Researcher: The target is a bacterial lysozyme inhibitor, with this sequence: MYWLIAFLAFIFPGRSFADGYTAYYRCNGTQEASLTVKDNKLSMVVGLSKFNRQLDTYRFKEKGIEVVMQRAASDDNSEAIMSFIMPDVNNMTLLVKNNGYIIVKTTCWLTKTDKQ

The starting design is a 70-residue minibinder: QPPKLSEEEFPRRQFTFELFQRVANSVLGGKKPGEWTPEDIEFVDRLVEDYRKFSGPEAAEAFKAQLEAQ

How does it sit on the target?

Modeller: All structures and outcomes here are computed, not measured, so real binding may differ. The binder's first helix supplies most of the interface. Its F15 and L19 lie against target strand residues L35 and V37, while its F20 and V23 meet target I65. From the second helix, Y51 and F54 rest on the target loop around P87.

Researcher: Is binding preserved with P11R/R12L?

Modeller: No, predicted binding is greatly reduced. Binder P11 originally touches target Y21 and T113, and binder R12 touches target L110. The variant has no reliable pose, so contacts cannot show which change does the damage.

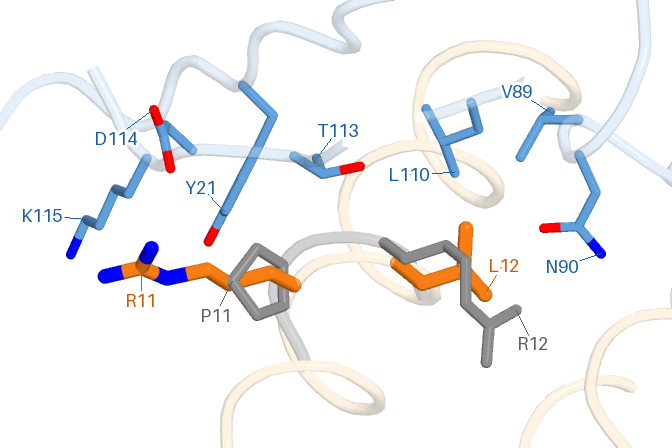
P11R/R12L laid onto the earlier pose near target Y21, L110 and T113, with old side chains gray, new ones orange and target residues blue. Each close-up shows one of several predicted models, with close polar atoms joined by dashes; some don't hold up in repeat predictions, and the text doesn't count them.

Researcher: In what direction, if any, would F20I/S26M move binding?

Modeller: Sharply downward, in the prediction. Binder F20 sits against target I65, M86 and P87, and binder S26 against target Y58. Isoleucine may fill the ring's space poorly, or methionine may crowd its site, but the variant cannot be placed with confidence.

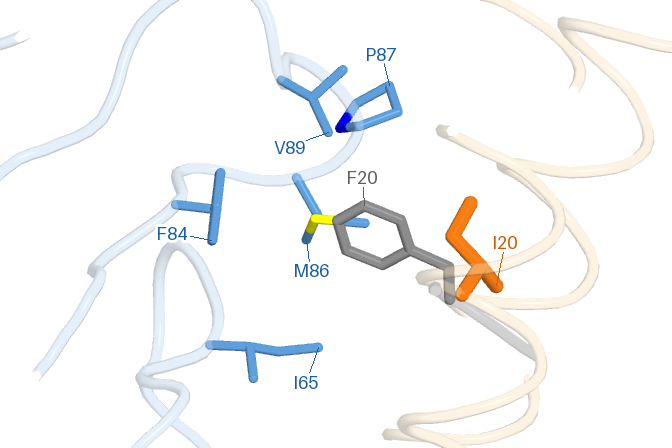
F20I beside target I65, M86 and P87.

Researcher: What's L19W/R22D likely to do to binding?

Modeller: Likely diminish it severely, with no dependable pose predicted. Tryptophan may be too bulky where binder L19 meets target L35 and V37. Aspartate also cannot donate the hydrogen bond that binder R22 makes to the backbone of target N40.

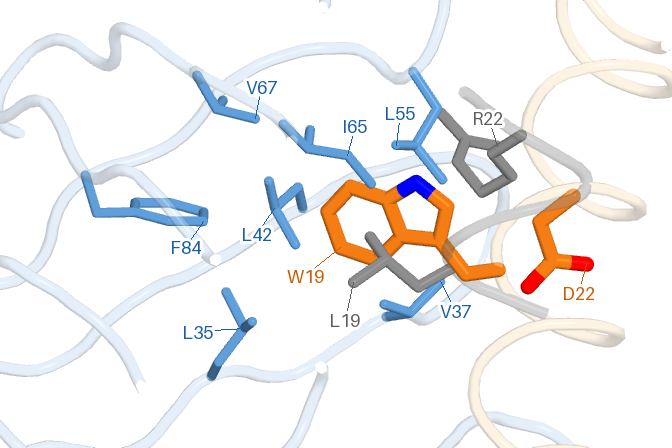
L19W/R22D near target L35, V37 and L42.

Researcher: Would P11E/Y51V be a stronger or a weaker candidate?

Modeller: Neither; its predicted binding is equivalent. Binder E11 keeps target Y21 and trades T113 for K115, while binder V51 lets go of target P87. The pose shifts and binder E7 gains salt bridges to target R15 and K115, perhaps compensating. The start remains the working design.

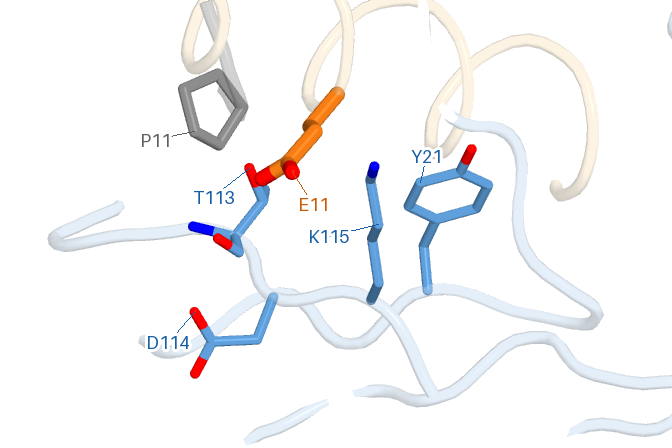
P11E beside target Y21, T113 and K115.

Researcher: Does E18A/V23I lose or gain affinity?

Modeller: It gains predicted affinity and becomes the working design. Binder A18 still touches target V37, and binder I23 keeps target Y58 but leaves I65. In the shifted pose, binder Q14 and N25 hydrogen-bond to target Y21 and N40, respectively. Removing a charge beside a nonpolar valine may help, though neither change is tested alone.

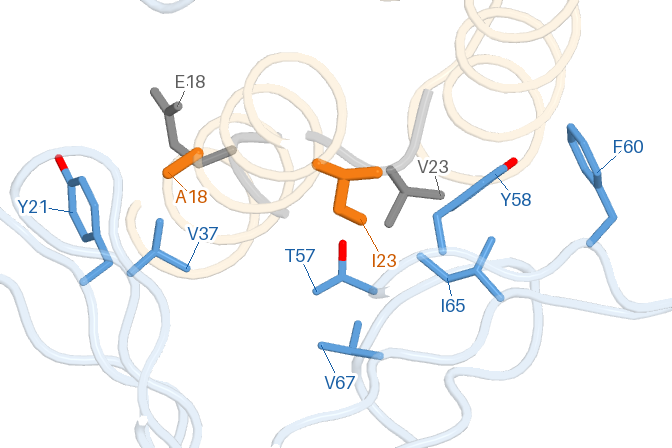
E18A/V23I near target V37, Y58 and I65.

Researcher: Does E8W/F20L reduce the binder's hold on the target?

Modeller: Yes, the modelled hold is reduced. Binder E8 has no steady partner, and tryptophan there only grazes target T111. Binder position 20 moves from target I65 to M86 as the pose shifts, and binder R46 loses target F60. The smaller leucine may seat the helices less well.

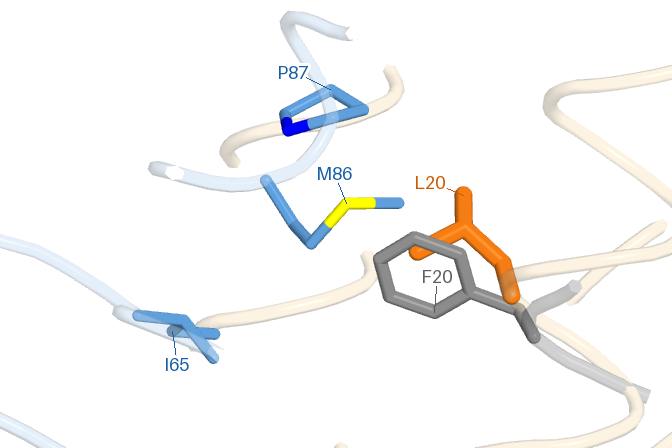
F20L beside target I65, M86 and P87.

Researcher: Is binding preserved with D50L/E58L?

Modeller: Yes, it is predicted to be essentially preserved. Binder position 50 exchanges target F60 for G64 and I65, and L58, in the third helix, newly reaches target F10. Binder F20 loses target I65, so gains and losses may cancel. The working design stays.

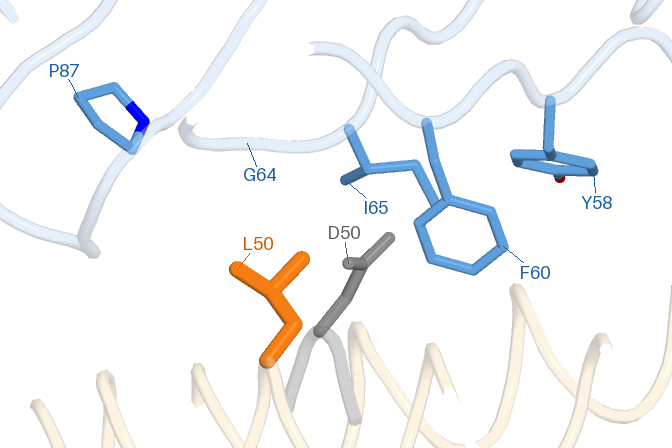
D50L near target F60, G64 and I65.

Researcher: Which way, if any, would R13L/R46N move binding?

Modeller: Downward, by the prediction. Binder L13 finds target I11 where arginine has no steady contact, and binder N46 retains target F60. These contacts don't explain the decline.

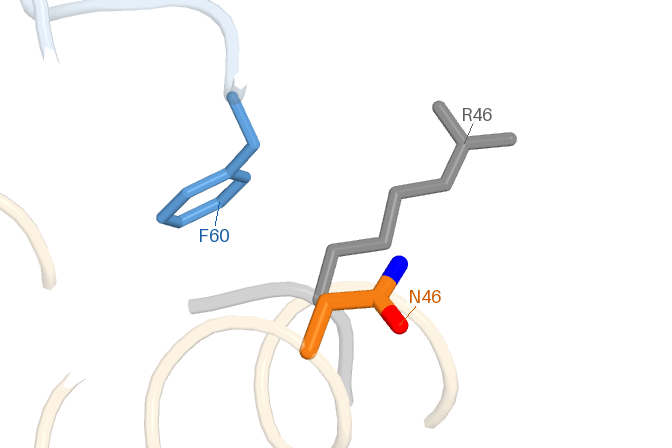
R46N beside target F60.

Researcher: What's L5K/R22A likely to do?

Modeller: It is expected to enhance binding, and both changes join the working design. Binder position 5 has no steady contact either way. Binder A22 still touches target N40 and K41 but gives up L42 and the arginine's hydrogen bonds to target N40 and Q54. The shorter side chain may let the binder settle differently, as its L19 now meets target L42 and its F54 meets target I65.

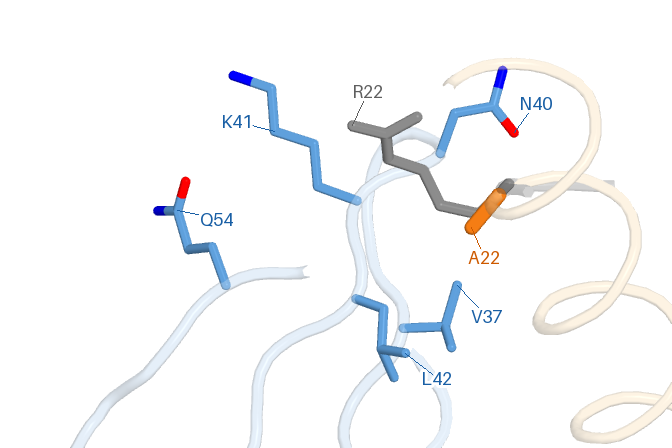
R22A near target N40, K41, L42 and Q54.

Researcher: Would L19F/F54H make a stronger or a weaker candidate?

Modeller: Much weaker, it seems from the prediction. Binder F19 spreads beyond target L42 to neighbours including L35, V67 and F84, while histidine at binder position 54 loses target I65, M86 and V89. Binder F15 and F20 also lose contacts, so the larger ring at 19 may disturb the surrounding fit.

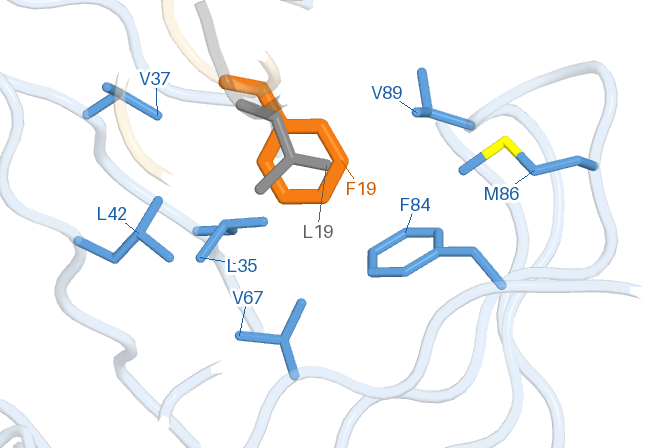
L19F among target L35, L42, V67 and F84.

Researcher: Does S26A/F54Y gain or lose affinity against the working design?

Modeller: It loses a great deal of predicted affinity. Binder position 26 leaves target L55 and only brushes Q54 and D56. Binder Y54 keeps target P87 and D88 but loses I65, M86 and V89, a nonpolar patch that may not accommodate its hydroxyl.

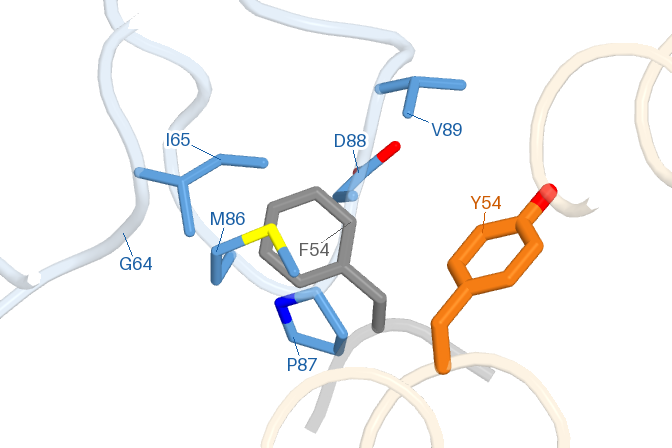
F54Y near target I65, M86, P87 and D88.

Researcher: Does S26A/D50T loosen the hold?

Modeller: No, the computed hold is about the same, and the working design stays. Binder position 26 moves from target L55 to Y58, and position 50 from target I65 to G64. Since S26A is tolerated here, F54Y is the likelier cause of the previous loss.

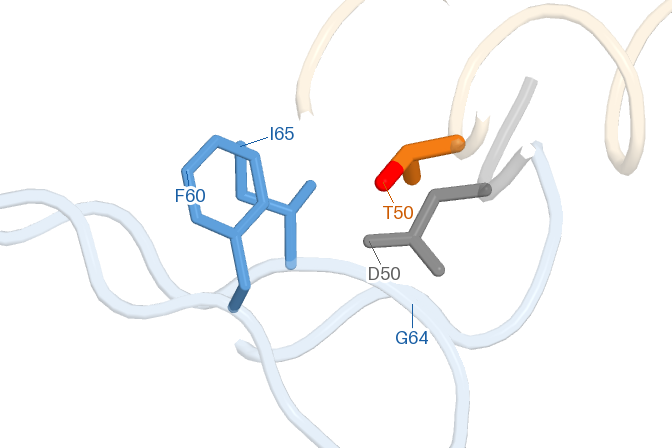
D50T beside target F60, G64 and I65.

Researcher: Is binding preserved with T16W/L19F?

Modeller: No, it is predicted to fall steeply. Binder T16 just skims target V89, whereas tryptophan lies against both M86 and V89. Binder F19 adds target V37, F84 and M86. Yet binder F15 loses target V89 and binder F54 loses target P87, suggesting that the extra bulk displaces useful contacts.

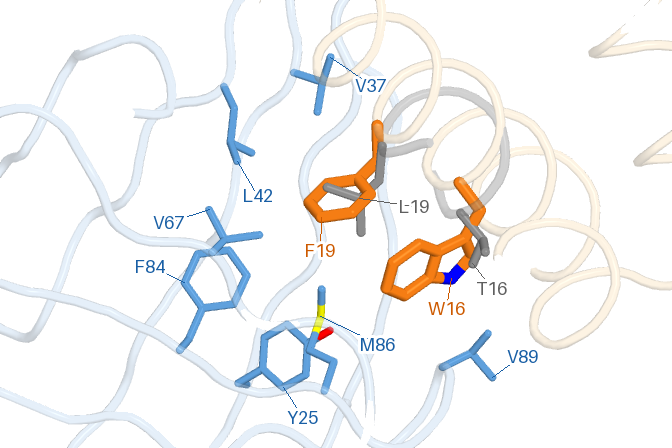
T16W/L19F near target L42, F84, M86 and V89.

Researcher: In what direction would A22F/F43H move binding?

Modeller: Predicted binding stays put, as does the working design. Binder F22 keeps target N40 and K41 and adds L42 and R53, while binder position 43 switches from target Y58 to F60. There appears to be room for a ring at 22, without a clear benefit.

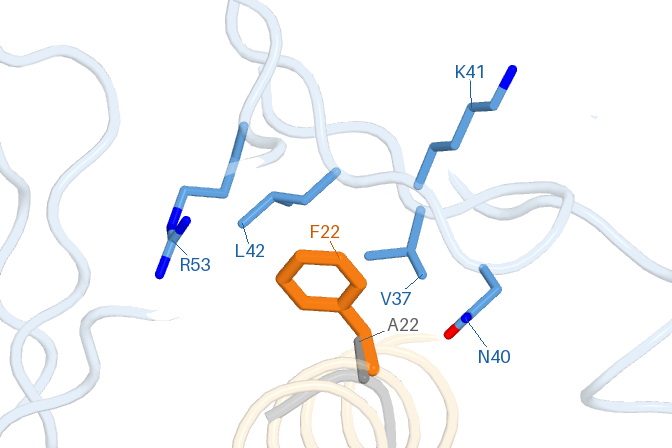
A22F beside target N40, K41, L42 and R53.

Researcher: What's P11N/F54I likely to do to binding?

Modeller: Likely nothing, according to the prediction, so the pair is not kept. Binder N11 adds target Y21 and a hydrogen bond to the backbone of T113, using an amide that proline lacks. Binder I54 loses target I65, M86 and V89, which may offset that gain.

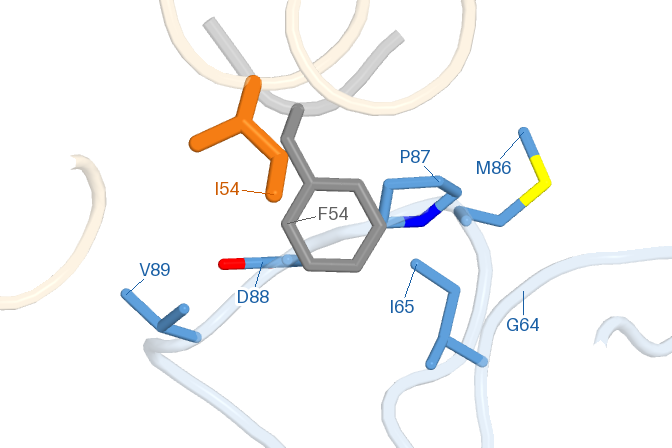
F54I near target I65, M86, P87 and V89.

Researcher: Would Q14Y/L19K be stronger or weaker?

Modeller: Far weaker in the prediction, with no trustworthy pose. In the working design, binder Q14 touches target Y21 and binder L19 touches target L42. Burying a charged lysine on that nonpolar surface is a plausible cause, though the tyrosine may contribute.

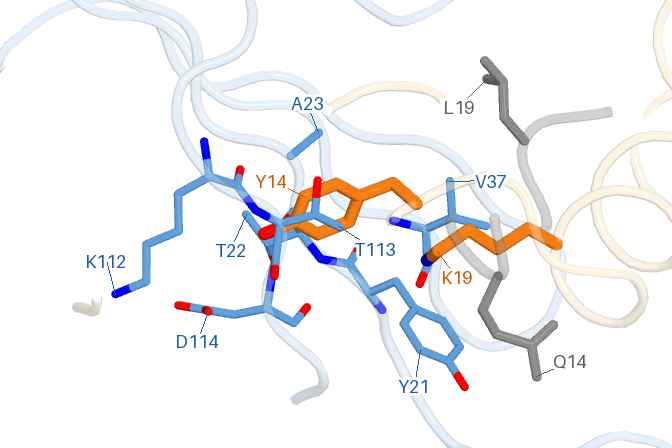
Q14Y/L19K laid onto the earlier pose near target Y21, A23 and V37.

Researcher: Does P11N/Q21F lose or gain affinity?

Modeller: It gains predicted affinity and is carried forward. Binder N11 again adds target Y21 and the backbone hydrogen bond to T113. Binder Q21 hardly reaches target N40, whereas F21 rests against target F17, a pairing of nonpolar rings. Binder E8 also gains target K112 and hydrogen bonds to T113. Either change could contribute.

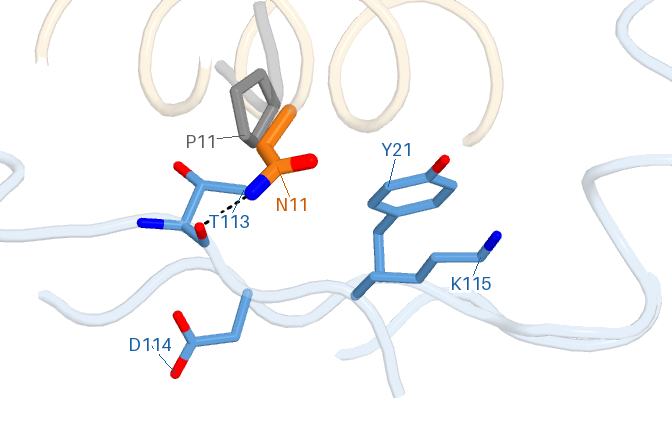
P11N beside target Y21 and T113.

Researcher: Which design ranks best overall?

Modeller: The one carrying L5K/P11N/E18A/Q21F/R22A/V23I, which is predicted to bind far better than the start, with a confidently modelled interface: QPPKKSEEEFNRRQFTFALFFAIANSVLGGKKPGEWTPEDIEFVDRLVEDYRKFSGPEAAEAFKAQLEAQ

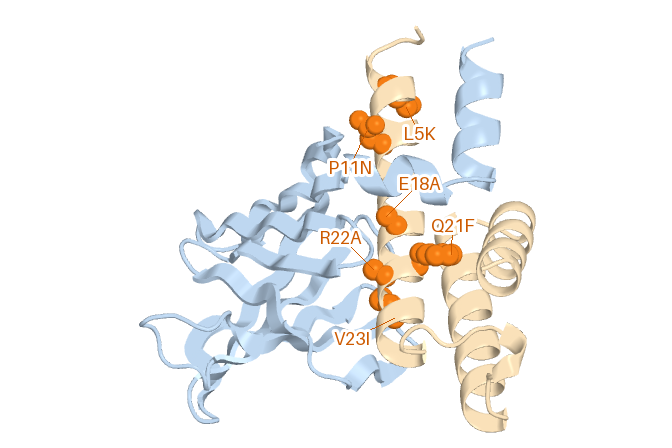
The final complex, with the target pale blue, the binder pale orange and side chains that differ from the start as orange spheres.

Researcher: What does this target want from a binder?

Modeller: The predictions favor a nonpolar face on the binder's first helix: F15 against target Y21, L35, V37 and V89, a moderately sized L19 against target V37 and L42, F20 on target I65, and I23 on target Y58. In the second helix, F54 covers the target loop from M86 to V89, although isoleucine is tolerated alongside P11N. Around this core, the favored binder has alanines at 18 and 22, a ring at 21 facing target F17, and polar side chains at 8 and 11 that hydrogen-bond to target T113.

The predictions disfavor rings or lysine at binder position 19, smaller aliphatic side chains at 20, and polar rings at 54. Because the changes come in pairs, these preferences are inferences. They suggest avoiding added bulk that wins new contacts by displacing those of the core.